# Side-chain substitutions in a nanobody against Pcc1

A protein surface that mixes hydrophobic and charged groups poses a double problem: a binder must shield the nonpolar side chains from water without burying charges that have no partner. The site studied here, on the transcription factor Pcc1 from Agaricomycotina, was of this kind, largely helical, with leucines and isoleucines lying among polar and charged residues. Every structure was computed rather than measured, and each effect on binding reflects how a predictive model judged the interface.

The target sequence, possibly one domain of the protein, was: MSEPDAQWHRIVVRIPFASHKHATIAKQTIEVDAELQPQAVKRQLDVDDDTLIGSFETLTVRLARLAVNSFLENIDLVARTLAEFGDDAERGSDKEPAASIPAASR

The starting nanobody (VHH), of 121 residues, was: DVQLVESGGGLVQAGGSLRLSCAASGFTFNTLLMYWGRQAPGKGREWVSGIFVAADYTAYASSVKGRFTISRDNAKNTLYLQMNNLKPEDTALYYCARLEKYPGRPPKYYWGQGTQVTVSS

A model of the two together, with the target as the first chain:
Amino acid sequence: MSEPDAQWHRIVVRIPFASHKHATIAKQTIEVDAELQPQAVKRQLDVDDDTLIGSFETLTVRLARLAVNSFLENIDLVARTLAEFGDDAERGSDKEPAASIPAASR
Amino acid sequence: DVQLVESGGGLVQAGGSLRLSCAASGFTFNTLLMYWGRQAPGKGREWVSGIFVAADYTAYASSVKGRFTISRDNAKNTLYLQMNNLKPEDTALYYCARLEKYPGRPPKYYWGQGTQVTVSS
């Protein structure tokens, strides 16, 4: 149960994707990952046009960094995989050939 | 952890068909992605087809669209790749991979050792 007090730290992260479809796939994929500390970290994922929006409310700054870092790690893996599958407009990740798995970067 | 074992590879004439299987064993929790990749002699790895599980989204490399079909059997924990109208260019070691997310861990890829597909002209 979260407190609505001013003690909560808020962070919004916006991640552009090549398409609305890719942003939606990324949102749906990451949503299955449950929050480890749901009483101290609240996460909301939304898609606006081609952008995935991660909104975080946390009890401490350290928790915010951990939540955002975990989110970015998940996004990086999903985004690289989507770029490998895209054939036209998603800017295929030519920098990461078939070995994007377990590649760490784009 | 999960272990992946591919099977169904072999030698086939151009125009022929093969069906690859990838059996998963061990413990899975949240599977984010299942996919097939391949590596031809002297070339890097390339992806072939994958399933984003939660989105129920299936994608194919342009070189195999219309010829290959990815599917899965959740009861057998097995991923399949039906390959039709095979070409010599499809000759490669085919491997499956799964992106698994366990509680309290970052997501991680797990790999099979691969099964060889050789297409003669």

Numbering runs sequentially along each chain and follows no antibody scheme. All substitutions were made in the binder's antigen-binding loops (CDR1 to CDR3), and each mutant was compared with the working design, the best obtained up to that point.

## Leu32→Thr and Phe52→Trp

Leu32 in CDR1 rested on target Thr29, and Phe52 in CDR2 lay against target Ile25, Thr81 and Leu82. Replacing them with threonine and tryptophan was expected to reduce affinity. The mutant could not be placed reliably on the target. Either lost hydrophobic surface or crowding by the indole might have been responsible.

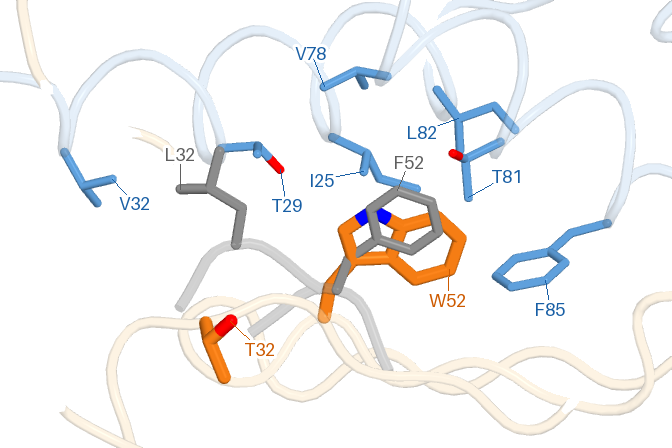
Phe52→Trp and Leu32→Thr overlaid on the earlier pose, with old side chains gray, new ones orange and target residues, including Ile25, Thr29 and Leu82, blue. Each close-up shows one of several predicted models, with close polar atoms joined by dashes; the text counts only contacts that most of the models share.

## Tyr35→Trp, Ala54→Val and Tyr57→Trp

This mutant enlarged Tyr35, which grazed target Ile101; Ala54, which skirted target Gln28, Thr29 and Val32; and Tyr57, which lay on target Lys21 and Ile25. Predicted affinity fell. No dependable complex emerged, so excess bulk was only a possible explanation.

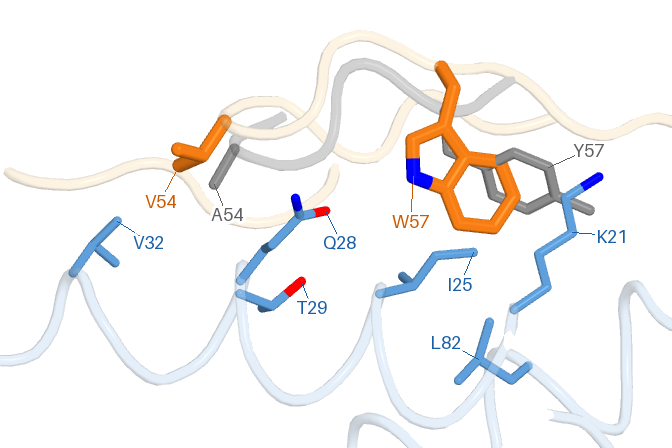
Tyr57→Trp and Ala54→Val overlaid on the earlier pose near target Lys21, Ile25 and Gln28.

## Gly50→Ile and Tyr57→Gly

In CDR2, isoleucine replaced Gly50, just within reach of target Phe85, while glycine replaced the Tyr57 that covered target Lys21 and Ile25. The mutant was predicted to bind worse. Its position was uncertain, but removing the ring plausibly sacrificed useful packing.

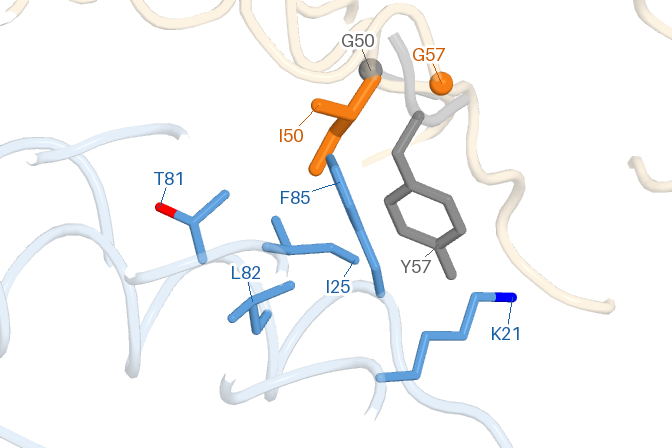
Tyr57→Gly and Gly50→Ile overlaid on the earlier pose beside target Lys21, Ile25 and Phe85.

## Phe52→Val and Lys101→Arg

Valine replaced Phe52 against target Ile25, Thr81 and Leu82, and arginine replaced Lys101, the CDR3 salt-bridge partner of target Asp33. The pair was expected to reduce affinity, and gave no reliable binding mode. Since arginine keeps the charge, loss of the aromatic ring seemed the likelier cause, although it was not tested alone.

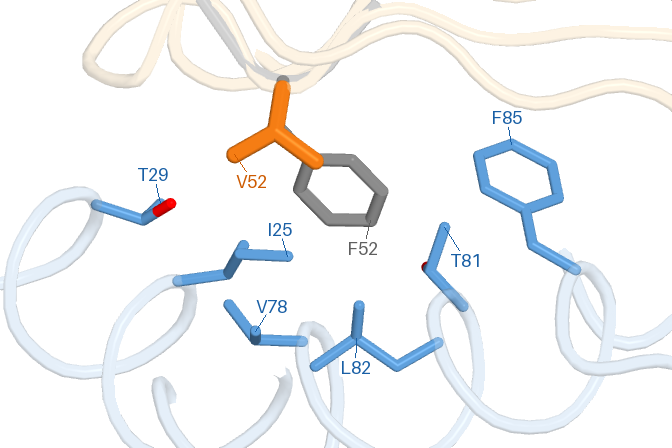
Phe52→Val overlaid on the earlier pose among target Ile25, Val78, Thr81 and Leu82.

## Leu99→Val and Pro106→Arg

In CDR3, Leu99, which contacted target Leu77, was shortened to valine, and Pro106, which only brushed target Glu73, became arginine. Predicted affinity rose, and this mutant became the working design. The nanobody shifted on the target, with Val99 still against Leu77 and Arg106 forming a salt bridge to Glu73. The new charge pair offered the simplest explanation, though valine may have contributed.

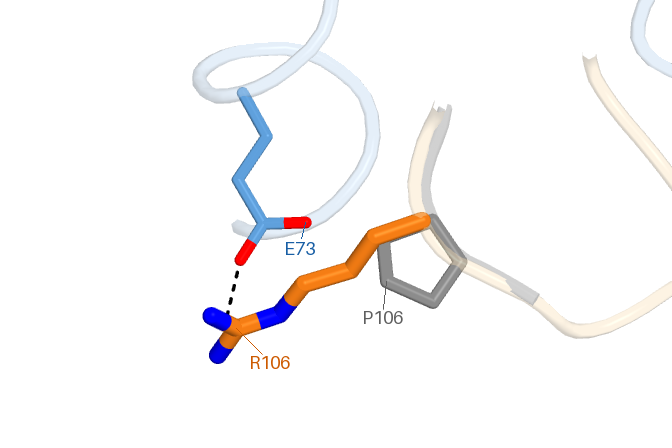
Pro106→Arg beside target Glu73.

## Leu32→Trp, Met34→Glu and Pro107→Tyr

Leu32 now touched target Thr29 and Leu77, Pro107 also met Leu77, and Met34 had no consistent partner. With tryptophan at 32, glutamate at 34 and tyrosine at 107, the nanobody was predicted to bind far worse. There was no trustworthy complex from which to assign the loss to any one substitution.

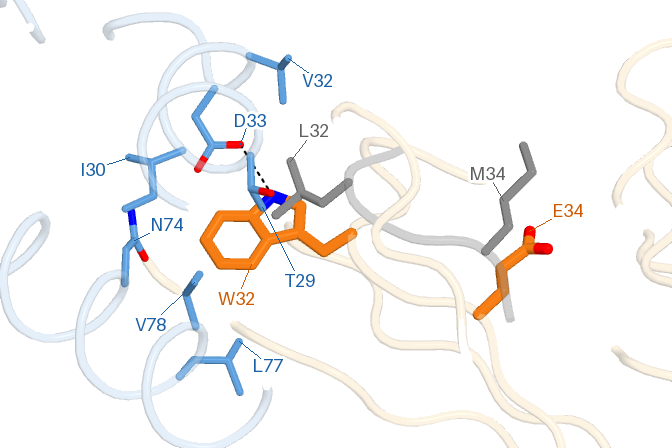
Leu32→Trp and Met34→Glu with target Thr29, Ile30, Asn74 and Leu77.

## Leu32→Trp and Arg105→Gln

Tryptophan again replaced Leu32 against target Thr29 and Leu77, this time alongside glutamine in place of Arg105, which made no lasting contact. The combination was expected to enhance affinity and was carried forward. Trp32 hydrogen-bonded to the target backbone at Thr29 and lay against Thr29, Ile30 and Asn74, while Gln105 remained unengaged. The indole, a broad ring with a hydrogen-bond donor, probably outweighed the loss of binder Asn30's bond to the target Val32 backbone and of binder Val99's contact with Leu77.

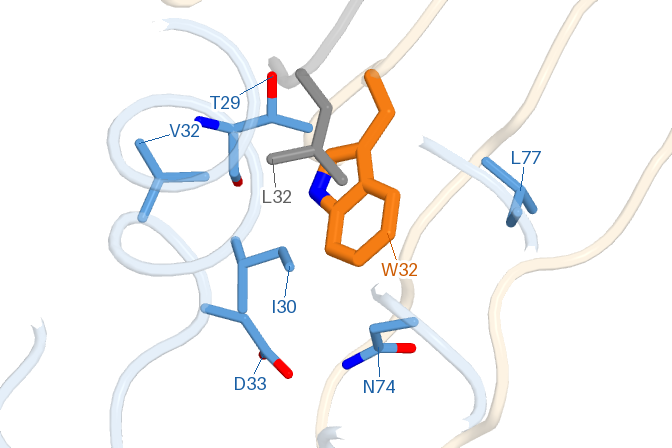
Leu32→Trp among target Thr29, Ile30, Asp33 and Asn74.

## Gly50→Phe, Pro103→Val and Pro107→Ile

Gly50 and Pro103 lightly touched target Phe85 and Leu36, respectively, and Pro107 sat on target Leu77. On their replacement with phenylalanine, valine and isoleucine, predicted affinity fell sharply. No clear binding mode remained. Removing the prolines may have loosened CDR3, or the phenyl ring may have lacked room.

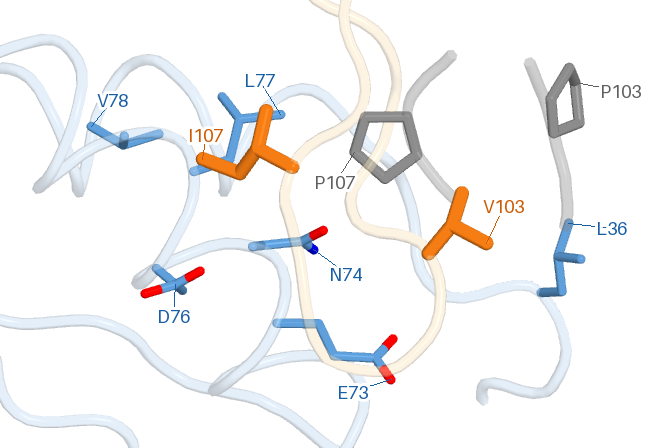
Pro107→Ile and Pro103→Val overlaid on the earlier pose near target Leu36 and Leu77.

## Leu33→Ile and Pro107→Tyr

Leu33, against target Thr81, was exchanged for its β-branched isomer, and Pro107, against target Leu77, for tyrosine. The mutant was predicted to bind much worse. Its placement was too uncertain for contacts to explain the result.

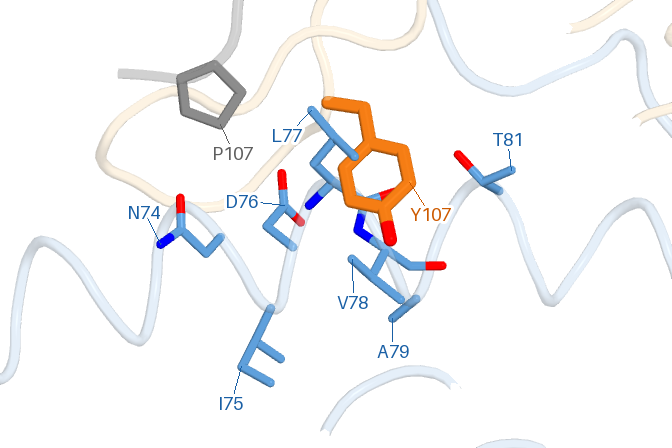
Pro107→Tyr overlaid on the earlier pose beside target Asn74, Leu77 and Thr81.

## Leu33→Ile, Met34→Glu and Pro107→Tyr

The same substitutions, opposite target Thr81 and Leu77, were combined with glutamate in place of the noncontacting Met34. Predicted affinity rose greatly, and all three entered the working design. Ile33 reached both Leu77 and Thr81, while Tyr107 lay on Leu77 and hydrogen-bonded to target Arg80. Binder Phe52 gained target Val78 and binder Pro103 settled on target Leu36, although framework Trp47 left Thr81.

Only Glu34 distinguished this mutant from the preceding one, yet it had no steady contact with the target. It may therefore have acted indirectly, perhaps through the conformation of CDR1. Its benefit depended on context, since Trp32, Glu34 and Tyr107 had fared badly together while the binder still carried Leu33 and Arg105.

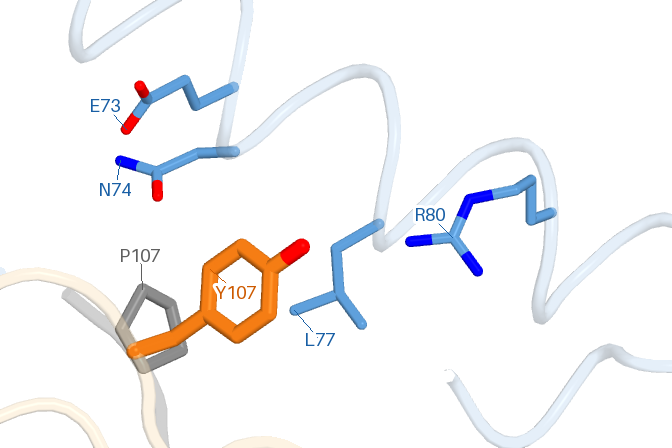
Pro107→Tyr with target Glu73, Asn74, Leu77 and Arg80.

## Gly104→Asp and Tyr109→Arg

Charges were introduced at Gly104, which grazed target Leu36, and Tyr109, which rested on target Leu77 and Pro102. They were expected to reduce affinity severely. In a shifted complex, Asp104 stayed marginal and Arg109 scarcely reached Leu77. Binder Trp32 lost its hydrogen bond and Ile33 its hold on Leu77, although Gln105 gained a bond to target Ser70. Poorer cover of the target's leucine was a plausible cause.

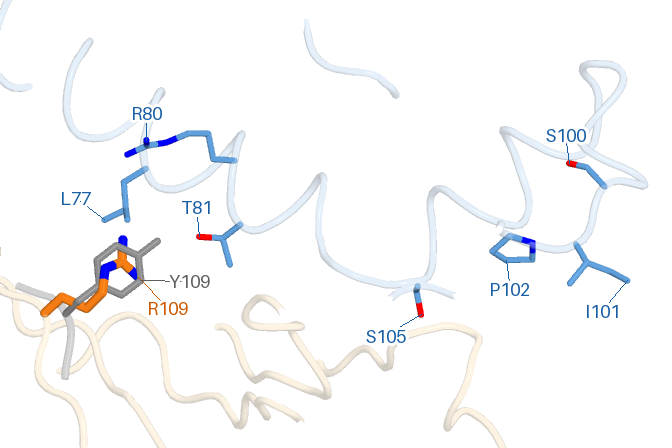
Tyr109→Arg near target Leu77, Arg80 and Pro102.

## Asn30→Gln and Ile33→Leu

Asn30, at the edge of target Val32 and Asp33, was lengthened to glutamine, and Ile33, on target Leu77 and Thr81, reverted to leucine. Predicted affinity fell steeply, and no reliable complex was obtained. This echoed the earlier mutant that paired Leu33 with Glu34 and Tyr107, suggesting that β-branching mattered in that setting, though neither comparison isolated it.

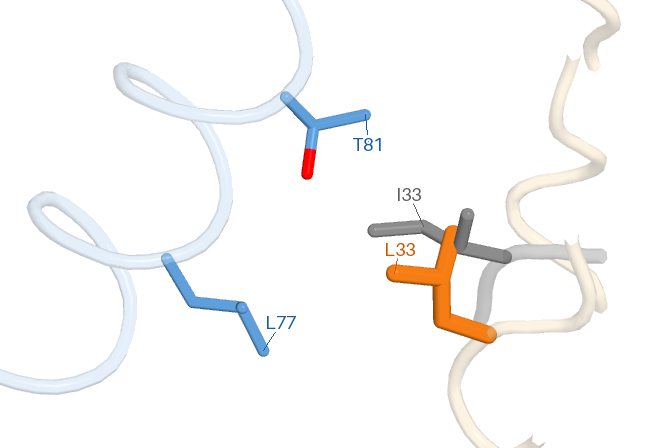
Ile33→Leu beside target Leu77 and Thr81.

## Ile33→Tyr, Arg106→Pro and Tyr109→Phe

These substitutions altered Ile33 on target Leu77 and Thr81, Arg106 opposite target Glu73, and Tyr109 on target Leu77 and Pro102. The mutant was predicted to bind far worse and could not be positioned with confidence. Proline cannot form the salt bridge, and tyrosine may have been too large at 33; either seemed more disruptive than removing a hydroxyl at 109.

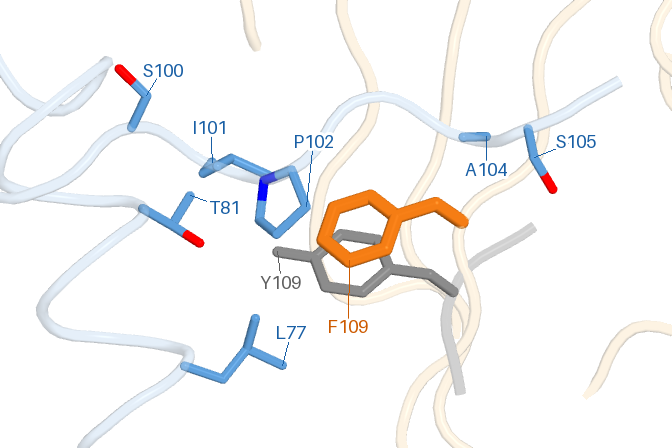
Tyr109→Phe near target Leu77, Ile101 and Pro102.

## Ala55→Ser, Tyr57→Asn and Lys101→His

Before substitution, Ala55 met target Ile25 and Gln28, Tyr57 covered target Lys21 and Ile25, and Lys101 paired with target Asp33. Serine, asparagine and histidine at these positions were expected to reduce affinity greatly. The nanobody moved, with Ser55 losing Ile25 and Asn57 losing Lys21. His101 hydrogen-bonded to target Asp33 and Asn74 but formed no salt bridge. The new polar contacts apparently could not repay the lost packing and charge pairing.

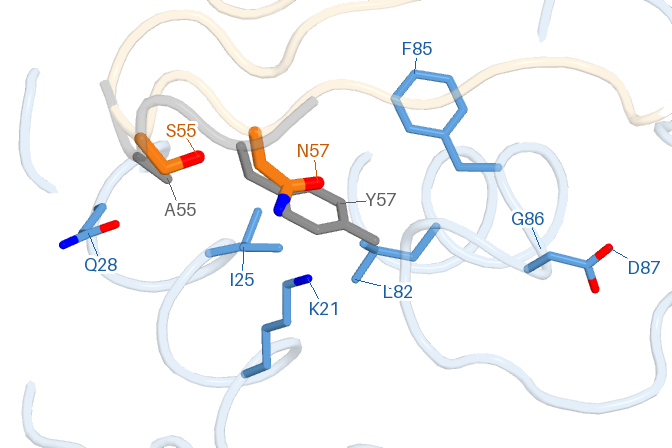
Tyr57→Asn and Ala55→Ser with target Lys21, Ile25 and Gln28.

## Gly50→Ile and Tyr57→Trp

Gly50, marginal to target Phe85, became isoleucine, and Tyr57, on target Lys21 and Ile25, became tryptophan. Predicted affinity was essentially unchanged, so the working design stood. Ile50 engaged Phe85 and Trp57 extended to target Leu82, while binder Tyr35 exchanged target Ile101 for Thr81. Loss of the hydrogen bond between binder Tyr107 and target Arg80 may have offset the added packing.

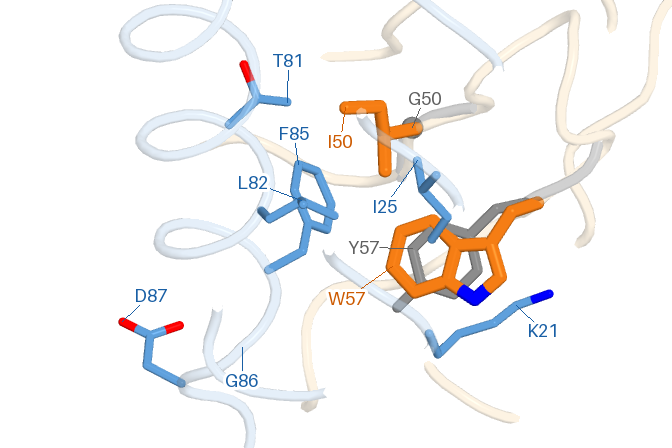
Tyr57→Trp and Gly50→Ile among target Lys21, Ile25, Leu82 and Phe85.

## Asn30→Val, Ile33→Tyr and Lys101→Tyr

Valine replaced Asn30 near target Val32 and Asp33, and tyrosines replaced Ile33, on target Leu77 and Thr81, and Lys101, the partner of Asp33. The mutant was predicted to bind much worse, with no dependable orientation. Like the previous Tyr33 mutant, it also gave up a salt bridge, so crowding and lost charge could not be told apart as causes.

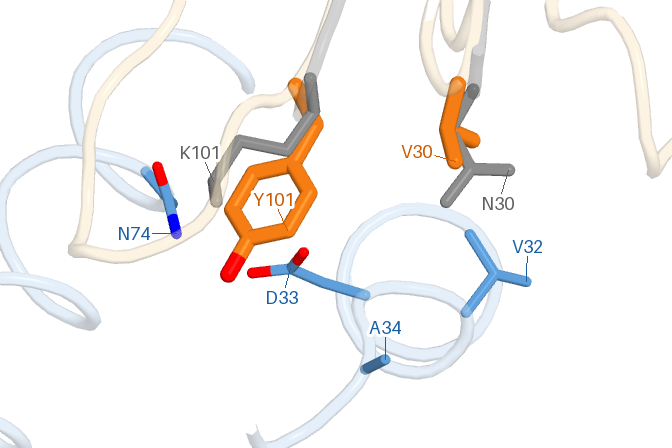
Lys101→Tyr and Asn30→Val overlaid on the earlier pose near target Val32, Asp33 and Asn74.

## Phe52→Glu and Tyr57→Thr

Glutamate replaced Phe52 amid target Ile25, Val78, Thr81 and Leu82, and threonine replaced Tyr57 on target Lys21 and Ile25. Predicted affinity fell heavily. No convincing complex was available, but removing both rings and presenting a carboxylate to a mostly nonpolar patch was probably costly.

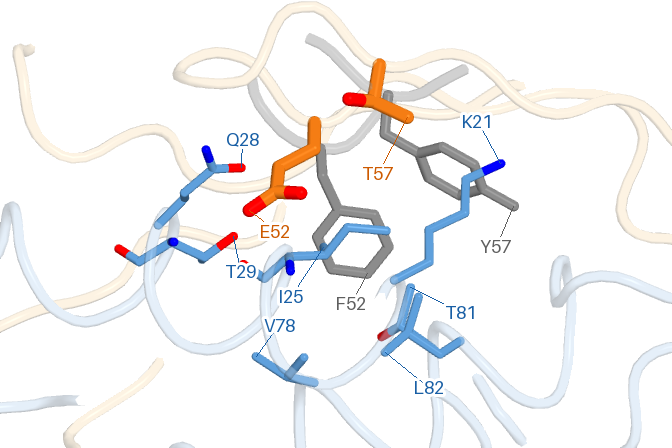
Phe52→Glu and Tyr57→Thr overlaid on the earlier pose among target Lys21, Ile25, Val78 and Leu82.

## Trp32→Leu and Tyr107→Pro

The starting residues were restored at Trp32, which by now spanned target Thr29, Ile30, Asp33, Asn74 and Leu77, and at Tyr107, which engaged target Leu77 and Arg80. The reversion was expected to reduce affinity. Leu32 kept only Thr29 and Pro107 only Leu77, and both hydrogen bonds disappeared, consistent with a contribution from at least one of these polar aromatic residues.

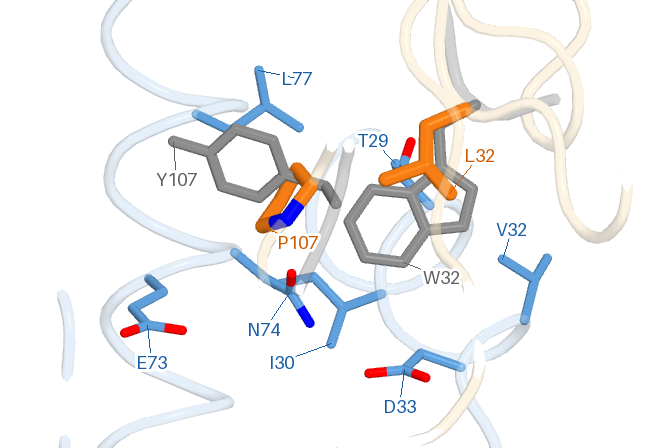
Trp32→Leu and Tyr107→Pro with target Thr29, Ile30, Asn74 and Leu77.

## Asn30→Tyr, Trp32→Asn and Gly50→Val

Asn30 bordered target Val32 and Asp33, Trp32 lay between target Thr29 and Leu77, and Gly50 brushed target Phe85. With tyrosine, asparagine and valine in their places, the mutant was predicted to bind worse. Asn32 preserved the hydrogen bond to the Thr29 backbone but none of the packing, suggesting that the indole's surface also mattered. Other changes blurred that inference: although Tyr30 stayed peripheral, Val50 engaged target Thr81 and Phe85, binder Ile33 left Thr81, and Tyr107 lost its bond to target Arg80.

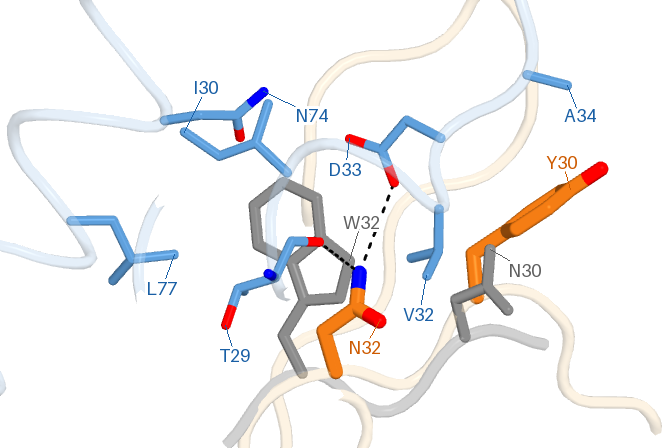
Trp32→Asn and Asn30→Tyr near target Thr29, Val32 and Asp33.

## The resulting design and the preferences of the site

The best design carried Leu32→Trp, Leu33→Ile, Met34→Glu, Leu99→Val, Arg105→Gln, Pro106→Arg and Pro107→Tyr. It was predicted to bind far better than the starting nanobody, through a confidently modelled interface.

Its sequence was: DVQLVESGGGLVQAGGSLRLSCAASGFTFNTWIEYWGRQAPGKGREWVSGIFVAADYTAYASSVKGRFTISRDNAKNTLYLQMNNLKPEDTALYYCARVEKYPGQRYKYYWGQGTQVTVSS

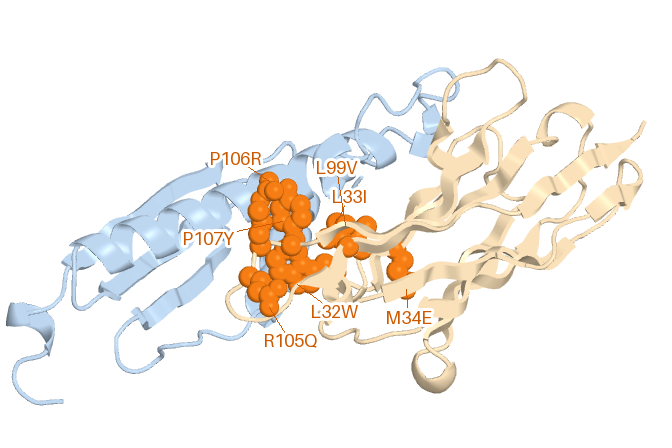
The whole final complex, with the target pale blue, the binder pale orange and side chains that differ from the start as orange spheres.

The predictions favored a hydrophobic center around target Leu77 and Thr81, covered by binder Trp32, Ile33, Val99, Tyr107 and Tyr109. Rings able both to pack and to hydrogen-bond suited positions 32 and 107, although Tyr107 appeared in an improved design only alongside Ile33 and the noncontacting Glu34. The target patch around Ile25 and Leu82 favored phenylalanine at binder position 52 and an aromatic residue at 57, with framework Trp47 against target Phe85 nearby. Basic side chains suited the acidic residues, with binder Lys101, Arg106 and Lys65 meeting target Asp33, Glu73 and Glu90, respectively.

Because substitutions came in groups, the cautions are inferences. The predictions disfavored small or charged replacements for the aromatic residues at 52, 57 and 109, loss of positive charge at 101 or 106, and exchange of Ile33 for leucine or tyrosine once Glu34 and Tyr107 were in place.